# Tuning an antibody against a bacterial zinc-finger protein

The surface this antibody covers is a patch of short strands, flanked by loops and a bit of helix, where exposed tyrosines and a proline sit among acidic side chains. It belongs to a bacterial transcription factor zinc-finger domain-containing protein.

Target sequence: MAPQRYQCPVCGYPDLPEPPYTAESGASYDICPSCGFEFGYDDEARGVTFEEWRAKWVAGGMKWSSRGLSAPPGWDPAAQLRTLGVQ

Starting Fv: VH: QVQLVQSGAEVKKPGSSVKVSCKASGGIFTYYSIHWVRQAPGQGLEYLGYINGDNGDTNYNEKFKGRVTITADKSTSTAYMELSSLRSEDTAVYYCARSIGGGYYASLGYWGQGTMVTVSS VL: DVVMTQSPLSLPVTLGQPASISCRSSQSLVDDEGISILYWFQQRPGQSPRRLIYKGSNRYSGVPDRFSGSGSGTDFTLKISRVEAEDVGVYYCMQSLYSPPTFGQGTKLEIK

Structure prediction before any mutation:
Amino acid sequence: MAPQRYQCPVCGYPDLPEPPYTAESGASYDICPSCGFEFGYDDEARGVTFEEWRAKWVAGGMKWSSRGLSAPPGWDPAAQLRTLGVQ
Amino acid sequence: QVQLVQSGAEVKKPGSSVKVSCKASGGIFTYYSIHWVRQAPGQGLEYLGYINGDNGDTNYNEKFKGRVTITADKSTSTAYMELSSLRSEDTAVYYCARSIGGGYYASLGYWGQGTMVTVSS
Amino acid sequence: DVVMTQSPLSLPVTLGQPASISCRSSQSLVDDEGISILYWFQQRPGQSPRRLIYKGSNRYSGVPDRFSGSGSGTDFTLKISRVEAEDVGVYYCMQSLYSPPTFGQGTKLEIK
Repeated sequence: MAPQRYQCPVCGYPDLPEPPYTAESGASYDICPSCGFEFGYDDEARGVTFEEWRAKWVAGGMKWSSRGLSAPPGWDPAAQLRTLGVQ
Repeated sequence: QVQLVQSGAEVKKPGSSVKVSCKASGGIFTYYSIHWVRQAPGQGLEYLGYINGDNGDTNYNEKFKGRVTITADKSTSTAYMELSSLRSEDTAVYYCARSIGGGYYASLGYWGQGTMVTVSS
Repeated sequence: DVVMTQSPLSLPVTLGQPASISCRSSQSLVDDEGISILYWFQQRPGQSPRRLIYKGSNRYSGVPDRFSGSGSGTDFTLKISRVEAEDVGVYYCMQSLYSPPTFGQGTKLEIK
């Protein structure tokens, strides 16, 4: 099977390493490197919705969240976010 | 789905080395770290070390005094743990475990089936 | 190394009754963001360990709600509200705030 990448449902980041949620395993508990949302924790444990987190991330200037992984060259968070709305 | 499949059981003599493999599937290997933990018969869990799948950085429990070496092959999504100068006290089931998320803490969210290593004269 | 101390080490329980397992660390497990970096695992007989609780008190997806974690800092508790036959096994706490990660001794839960 070809390598798969998955889109962050909060900010549109296209390269998550596994689906944020599956019927089989539930949440991935991955942290989106773009917006910082932790799947399973921020929503299930803390009760934050995708829209609430997105709004905070946008208001904060759409900054790259990860300290360990660098943003891709030419990273354009506004363009990234638009792919989520179109999709 | 995430799976960690380890190599088969081994019987070794004191003084020799063992190398256990752990093949990961169900995610992008280089995003996660692979950790190694062992369990002697009837005993608790003991941490050995990890490897970062992206850059190959390792960290080892100092208790093993340089006897443990952890490596990875990105092209096969496989981590390896080698333990040298084996002693009877090293008889244990050796587990690999994958972290959850890209965080720094060892979360050990997924575990391999274990590999029994028996060290006997 | 951070010492993790579980009690009791052996826990016989009648089916349907509650169980409680204590885990104490020799150092505070609170990180820069106020999160306790404490995990609980279950190991059923003959099986690999499996994840139960993360960050001190949060159940992983799929873990039955009869399991709960509580505590912070140095004192943590795993509770099972009503023990079922499938809960037999050994339970471990683990800290991973400090290198190396260290485990409690394990608590063997049995049905009496």

Binder residues are always marked heavy or light, and unmarked residues are the target's. Numbering runs sequentially along each chain. Every structure and outcome here is computed, not measured.

Initially, heavy I28, heavy Y31 and heavy Y32 gather around the target's P17, while heavy R98 pairs with E18. The light chain covers Y29 and Y41, mainly through CDR-L2 and the adjoining framework. Each round edits the best design so far, called the parent.

## Round 1

Heavy G27->R + heavy Y31->L + light Y60->R underperforms the parent badly in silico. In the parent's CDR-H1, heavy G27 grazes P17, while heavy Y31 rests against it and hydrogen-bonds to the I31 backbone. Light Y60, in CDR-L2, lies against Y29. The variant has no reliable pose, and the three edits cannot be judged separately.

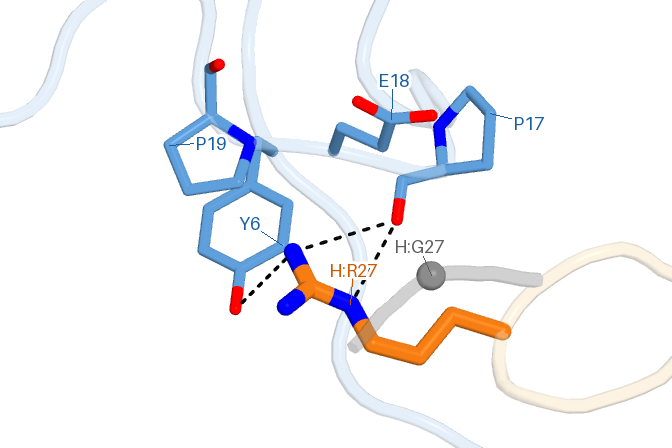
Heavy G27->R near Y6, P17, E18 and P19, with the old residue gray, the new one orange and the target blue. In every panel, a dashed line is a polar contact in that particular model; the description keeps to bonds found in a majority of the models.

## Round 2

Light Y60->M + light S61->I also underperforms by a wide margin in silico. Light S61 normally sits against G26 and hydrogen-bonds to Y29 and the A27 backbone. Losing its hydroxyl along with the neighboring ring plausibly undermines this corner, although the variant cannot be placed with confidence.

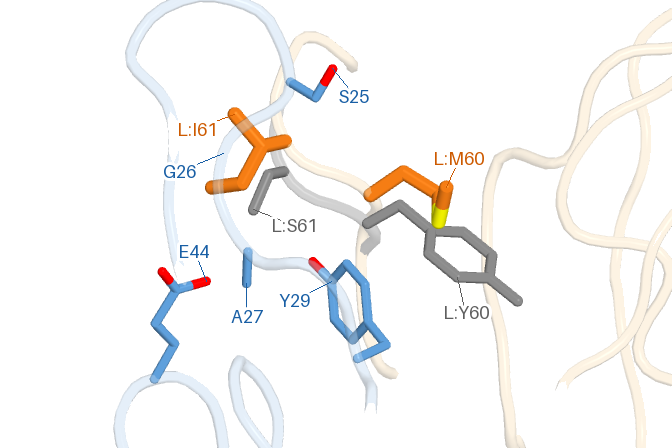
Light Y60->M + light S61->I, overlaid on the parent's pose near G26, A27 and Y29.

## Round 3

With heavy Y31->V + light I35->T + light Y60->M, the design falls far below the parent in silico. Light I35, in CDR-L1, only brushes Y41, so the likelier costs are the tyrosines that meet P17 and Y29. No trustworthy pose emerges to check that inference.

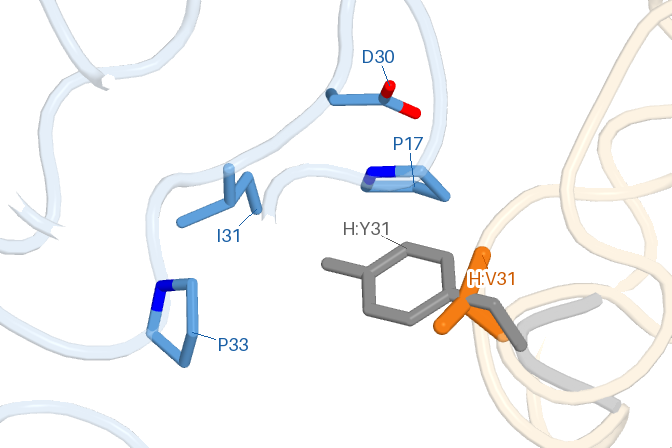
Heavy Y31->V, overlaid on the parent's pose beside P17, D30, I31 and P33.

## Round 4

Light Y60->I alone underperforms severely in silico. Replacing the ring that lies against Y29 is enough to leave the docking uncertain. Isoleucine is hydrophobic, but its branched shape probably cannot stand in for a flat aromatic surface.

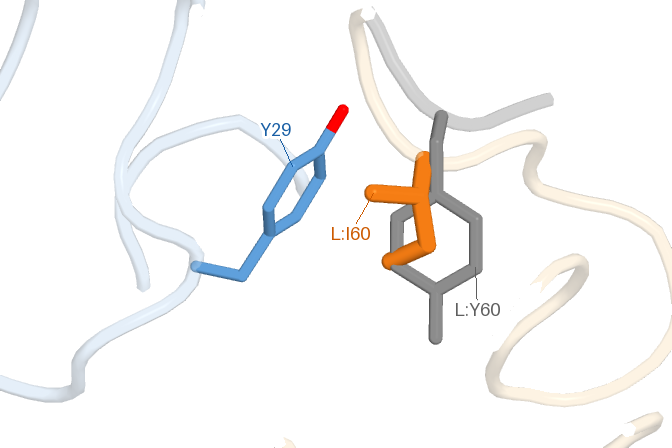
Light Y60->I beside the target's Y29.

## Round 5

Light Y60->A likewise underperforms heavily in silico, with no dependable pose. A methyl group is unlikely to clash with Y29, so the trouble at this position seems to be the missing tyrosine more than crowding by its replacement.

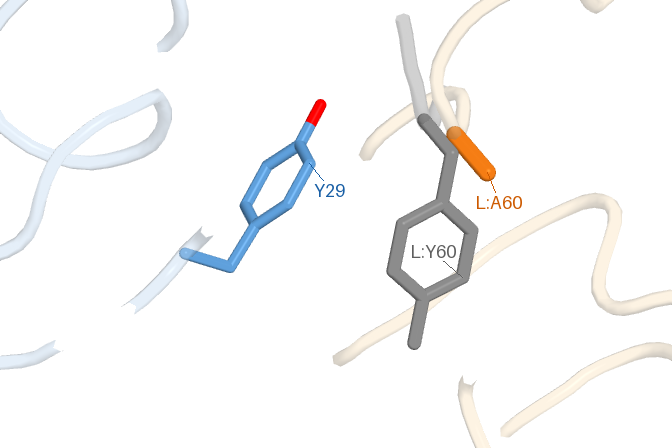
Light Y60->A, overlaid on the parent's pose next to Y29.

## Round 6

Light K55->W underperforms the parent in silico. This CDR-L2 lysine does two jobs, forming a salt bridge with E38 and lying along Y41. Tryptophan offers plenty of packing surface but no charge, which may explain the loss. Its own placement is unresolved.

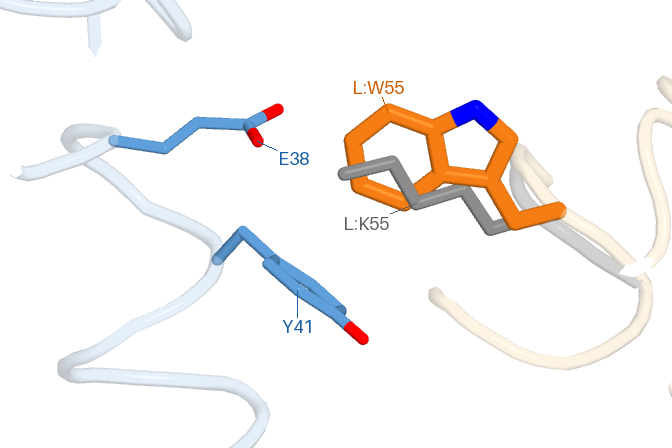
Light K55->W, overlaid on the parent's pose near E38 and Y41.

## Round 7

Light Y54->M comes out about level in silico, and the parent is retained. Methionine preserves this framework position's packing against Y29 and Y41. The hydrogen bond to the G40 backbone goes, as does that between heavy Y32 and D30. Filling the space by the two target rings apparently matters more than the hydroxyl.

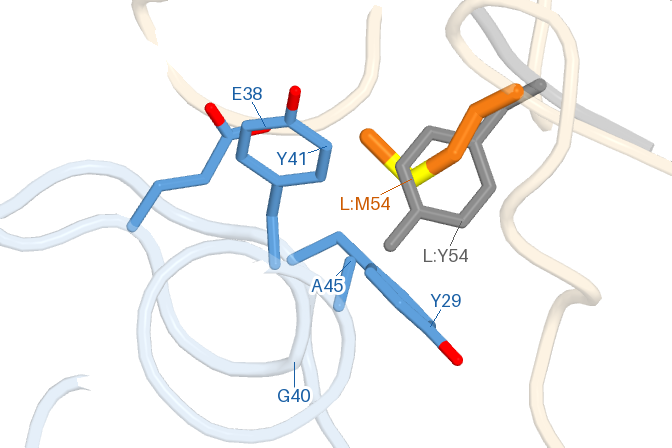
Light Y54->M among Y29, G40 and Y41.

## Round 8

Light N58->V underperforms sharply in silico. The CDR-L2 asparagine leans on the helical A45, whereas the valine variant finds no convincing pose. That modest contact does not explain so large a drop.

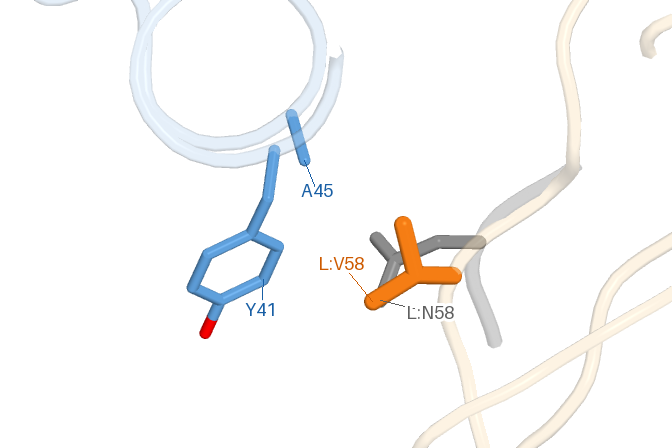
Light N58->V near Y41 and A45.

## Round 9

Heavy I28->F + heavy G101->V outperforms the parent in silico, and both edits carry forward. The phenylalanine reaches beyond P17 to P3 and R5. In CDR-H3, the valine keeps the glycine's backbone hydrogen bond to D30, adds a main-chain bond with I31, and packs against P17 and D30.

Nearby, heavy Y31 picks up Y13 and D15, and heavy D54 meets L69, while hydrogen bonds from heavy Y32 to D30 and from the light S61 side chain to Y29 disappear. Broader nonpolar coverage is a reasonable explanation, but neither edit can be credited alone.

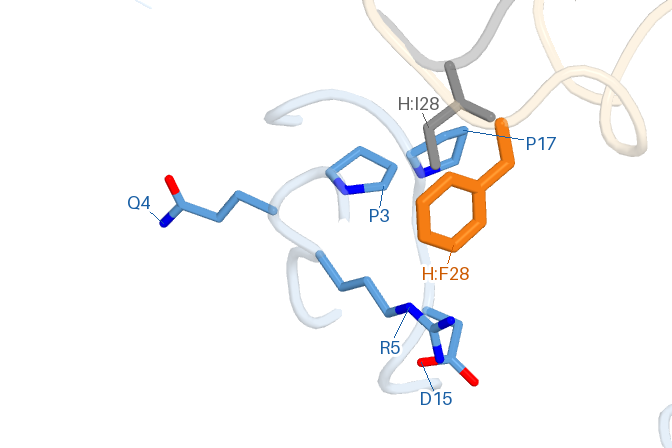
Heavy I28->F near P3, R5 and P17.

## Round 10

Against the new parent, light Y60->V greatly underperforms in silico. Valine scarcely reaches Y29. Light Y54 and light S61 gain hydrogen bonds, but heavy I100 leaves Y29, heavy V101 leaves P17, and heavy R98 loses a salt bridge to D30. The tyrosine may therefore help seat both chains.

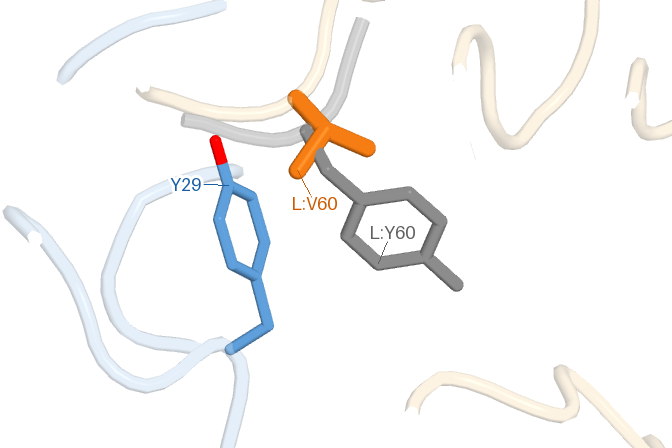
Light Y60->V next to Y29.

## Round 11

Heavy G103->V + light K55->M trails the parent by a long way in silico. Methionine still lies against Y41 but cannot pair with E38. In CDR-H3, a glancing contact with I31 gives way to no lasting contact. The missing charge fits round 6, though replacing a flexible glycine could also hurt.

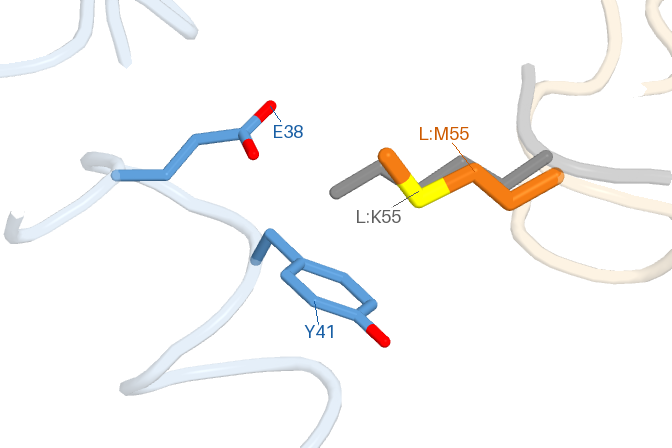
Light K55->M beside E38 and Y41.

## Round 12

Light K55->L + light S61->Y underperforms in silico. Leucine keeps the Y41 contact and forfeits the E38 salt bridge. The new tyrosine spreads over S25, G26 and Y29, hydrogen-bonding to the backbone of A23 where serine bonded to that of S25. Contacts also appear elsewhere, including heavy Y104 with R67. These additions may not repay the lost ion pair, but the two effects are not separated.

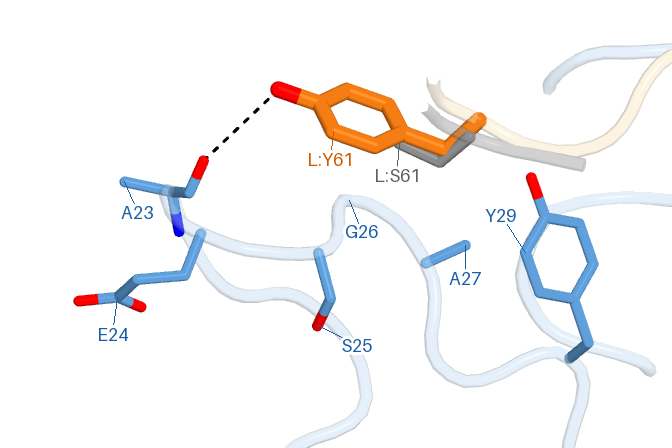
Light S61->Y near A23, S25, G26 and Y29.

## Round 13

Heavy D54->Y outperforms the parent in silico and takes its place. This CDR-H2 position gives up a hydrogen bond to the S70 backbone but stays against L69, which plausibly prefers a ring to a carboxylate. Heavy V101 trades P17 for L69, and hydrogen bonds return from heavy Y32 to D30 and from light Y54 to G40. Meanwhile, heavy R98 loses D30 and heavy I100 loses Y29.

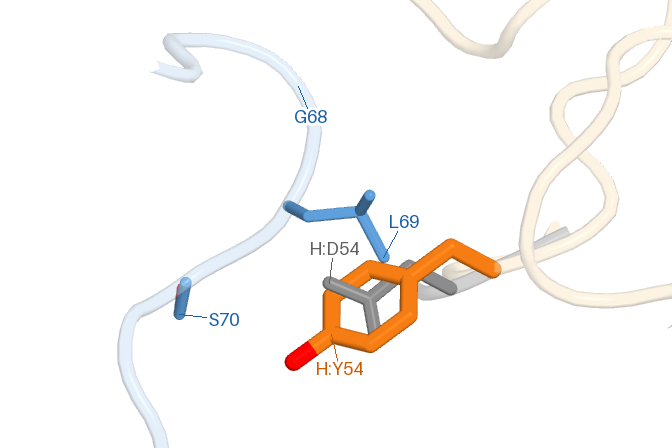
Heavy D54->Y alongside G68, L69 and S70.

## Round 14

Heavy F28->I, restoring the original residue, outperforms the parent in silico and is kept. Isoleucine now covers P3, R5 and P17 just as phenylalanine does, so the ring is unnecessary in this setting. Heavy N52 gains a hydrogen bond to the G68 backbone and heavy Y54 reaches S70, suggesting that the smaller side chain lets CDR-H2 settle closer.

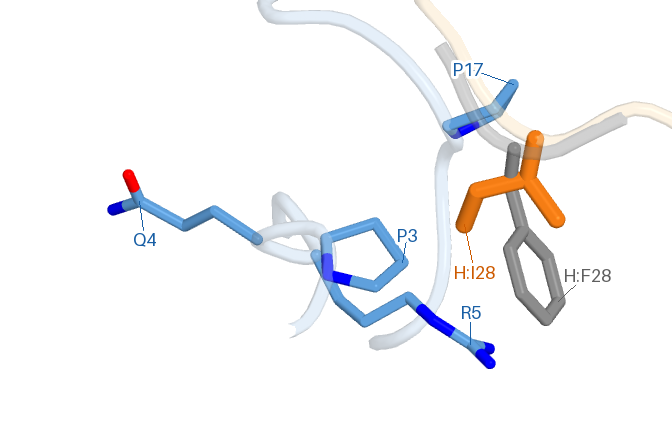
Heavy F28->I by P3, Q4, R5 and P17.

## Round 15

Heavy I28->E underperforms drastically in silico. Glutamate keeps touching P3 and P17 and even forms a salt bridge with R5, though heavy N52 loses its bond to G68. Holding a carboxylate against two prolines probably costs more in desolvation than the ion pair returns.

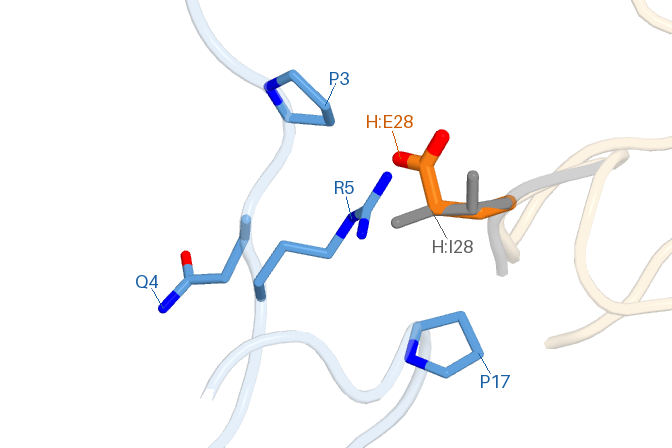
Heavy I28->E among P3, R5 and P17.

## Round 16

Heavy Y104->R + heavy A106->I + heavy S107->E outperforms the parent in silico, and all three CDR-H3 edits are retained. Direct contacts do not explain it. Heavy Y104 only skims S65 and R67, neither heavy R104 nor heavy I106 touches the target consistently, and heavy E107 brings a like charge close to E38.

Light S61, however, shifts from S25 to rest on G26 and hydrogen-bond with A27 and Y29, while light I35 and light R51 lose their packing. An indirect effect on loop shape is possible, with no single edit identifiable as the cause.

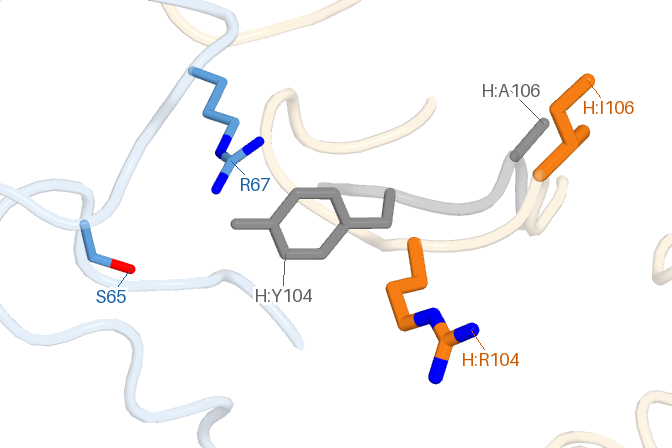
Heavy Y104->R + heavy A106->I, shown with S65 and R67.

## The resulting design

The round 16 design is the best overall and far outperforms the start in silico, with a confidently predicted interface. It carries heavy D54->Y + heavy G101->V + heavy Y104->R + heavy A106->I + heavy S107->E, and its light chain is unchanged.

Final Fv: VH: QVQLVQSGAEVKKPGSSVKVSCKASGGIFTYYSIHWVRQAPGQGLEYLGYINGYNGDTNYNEKFKGRVTITADKSTSTAYMELSSLRSEDTAVYYCARSIVGGRYIELGYWGQGTMVTVSS VL: DVVMTQSPLSLPVTLGQPASISCRSSQSLVDDEGISILYWFQQRPGQSPRRLIYKGSNRYSGVPDRFSGSGSGTDFTLKISRVEAEDVGVYYCMQSLYSPPTFGQGTKLEIK

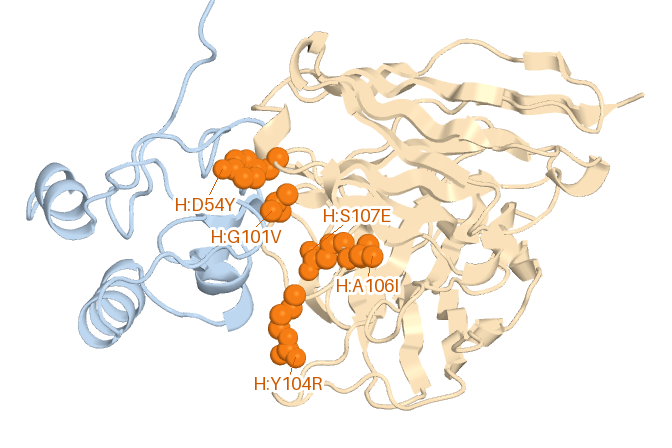
The whole final complex, with the target pale blue, the binder pale orange and side chains that differ from the start as orange spheres.

## What this target wants

Around Y29, E38 and Y41, the predictions favor tyrosine at light 60, a long positive side chain at light 55, and the original asparagine at light 58. Light 54 accepts either tyrosine or methionine as packing material. Serine at light 61 supplies hydrogen bonds, although it is never edited alone.

Around P17, they favor a hydrophobic residue at heavy 28, with isoleucine ahead of phenylalanine. Heavy Y31 and heavy Y32 combine packing with hydrogen bonding, and heavy R98 pairs with E18. Heavy I100 covers D30 and I31. The loop around L69 is best met by tyrosine at heavy 54, accompanied by heavy V101 and a hydrogen bond from heavy N52.

The predictions disfavor aliphatic residues at light 60, neutral ones at light 55, valine at light 58 and glutamate at heavy 28, even though that glutamate makes a new salt bridge.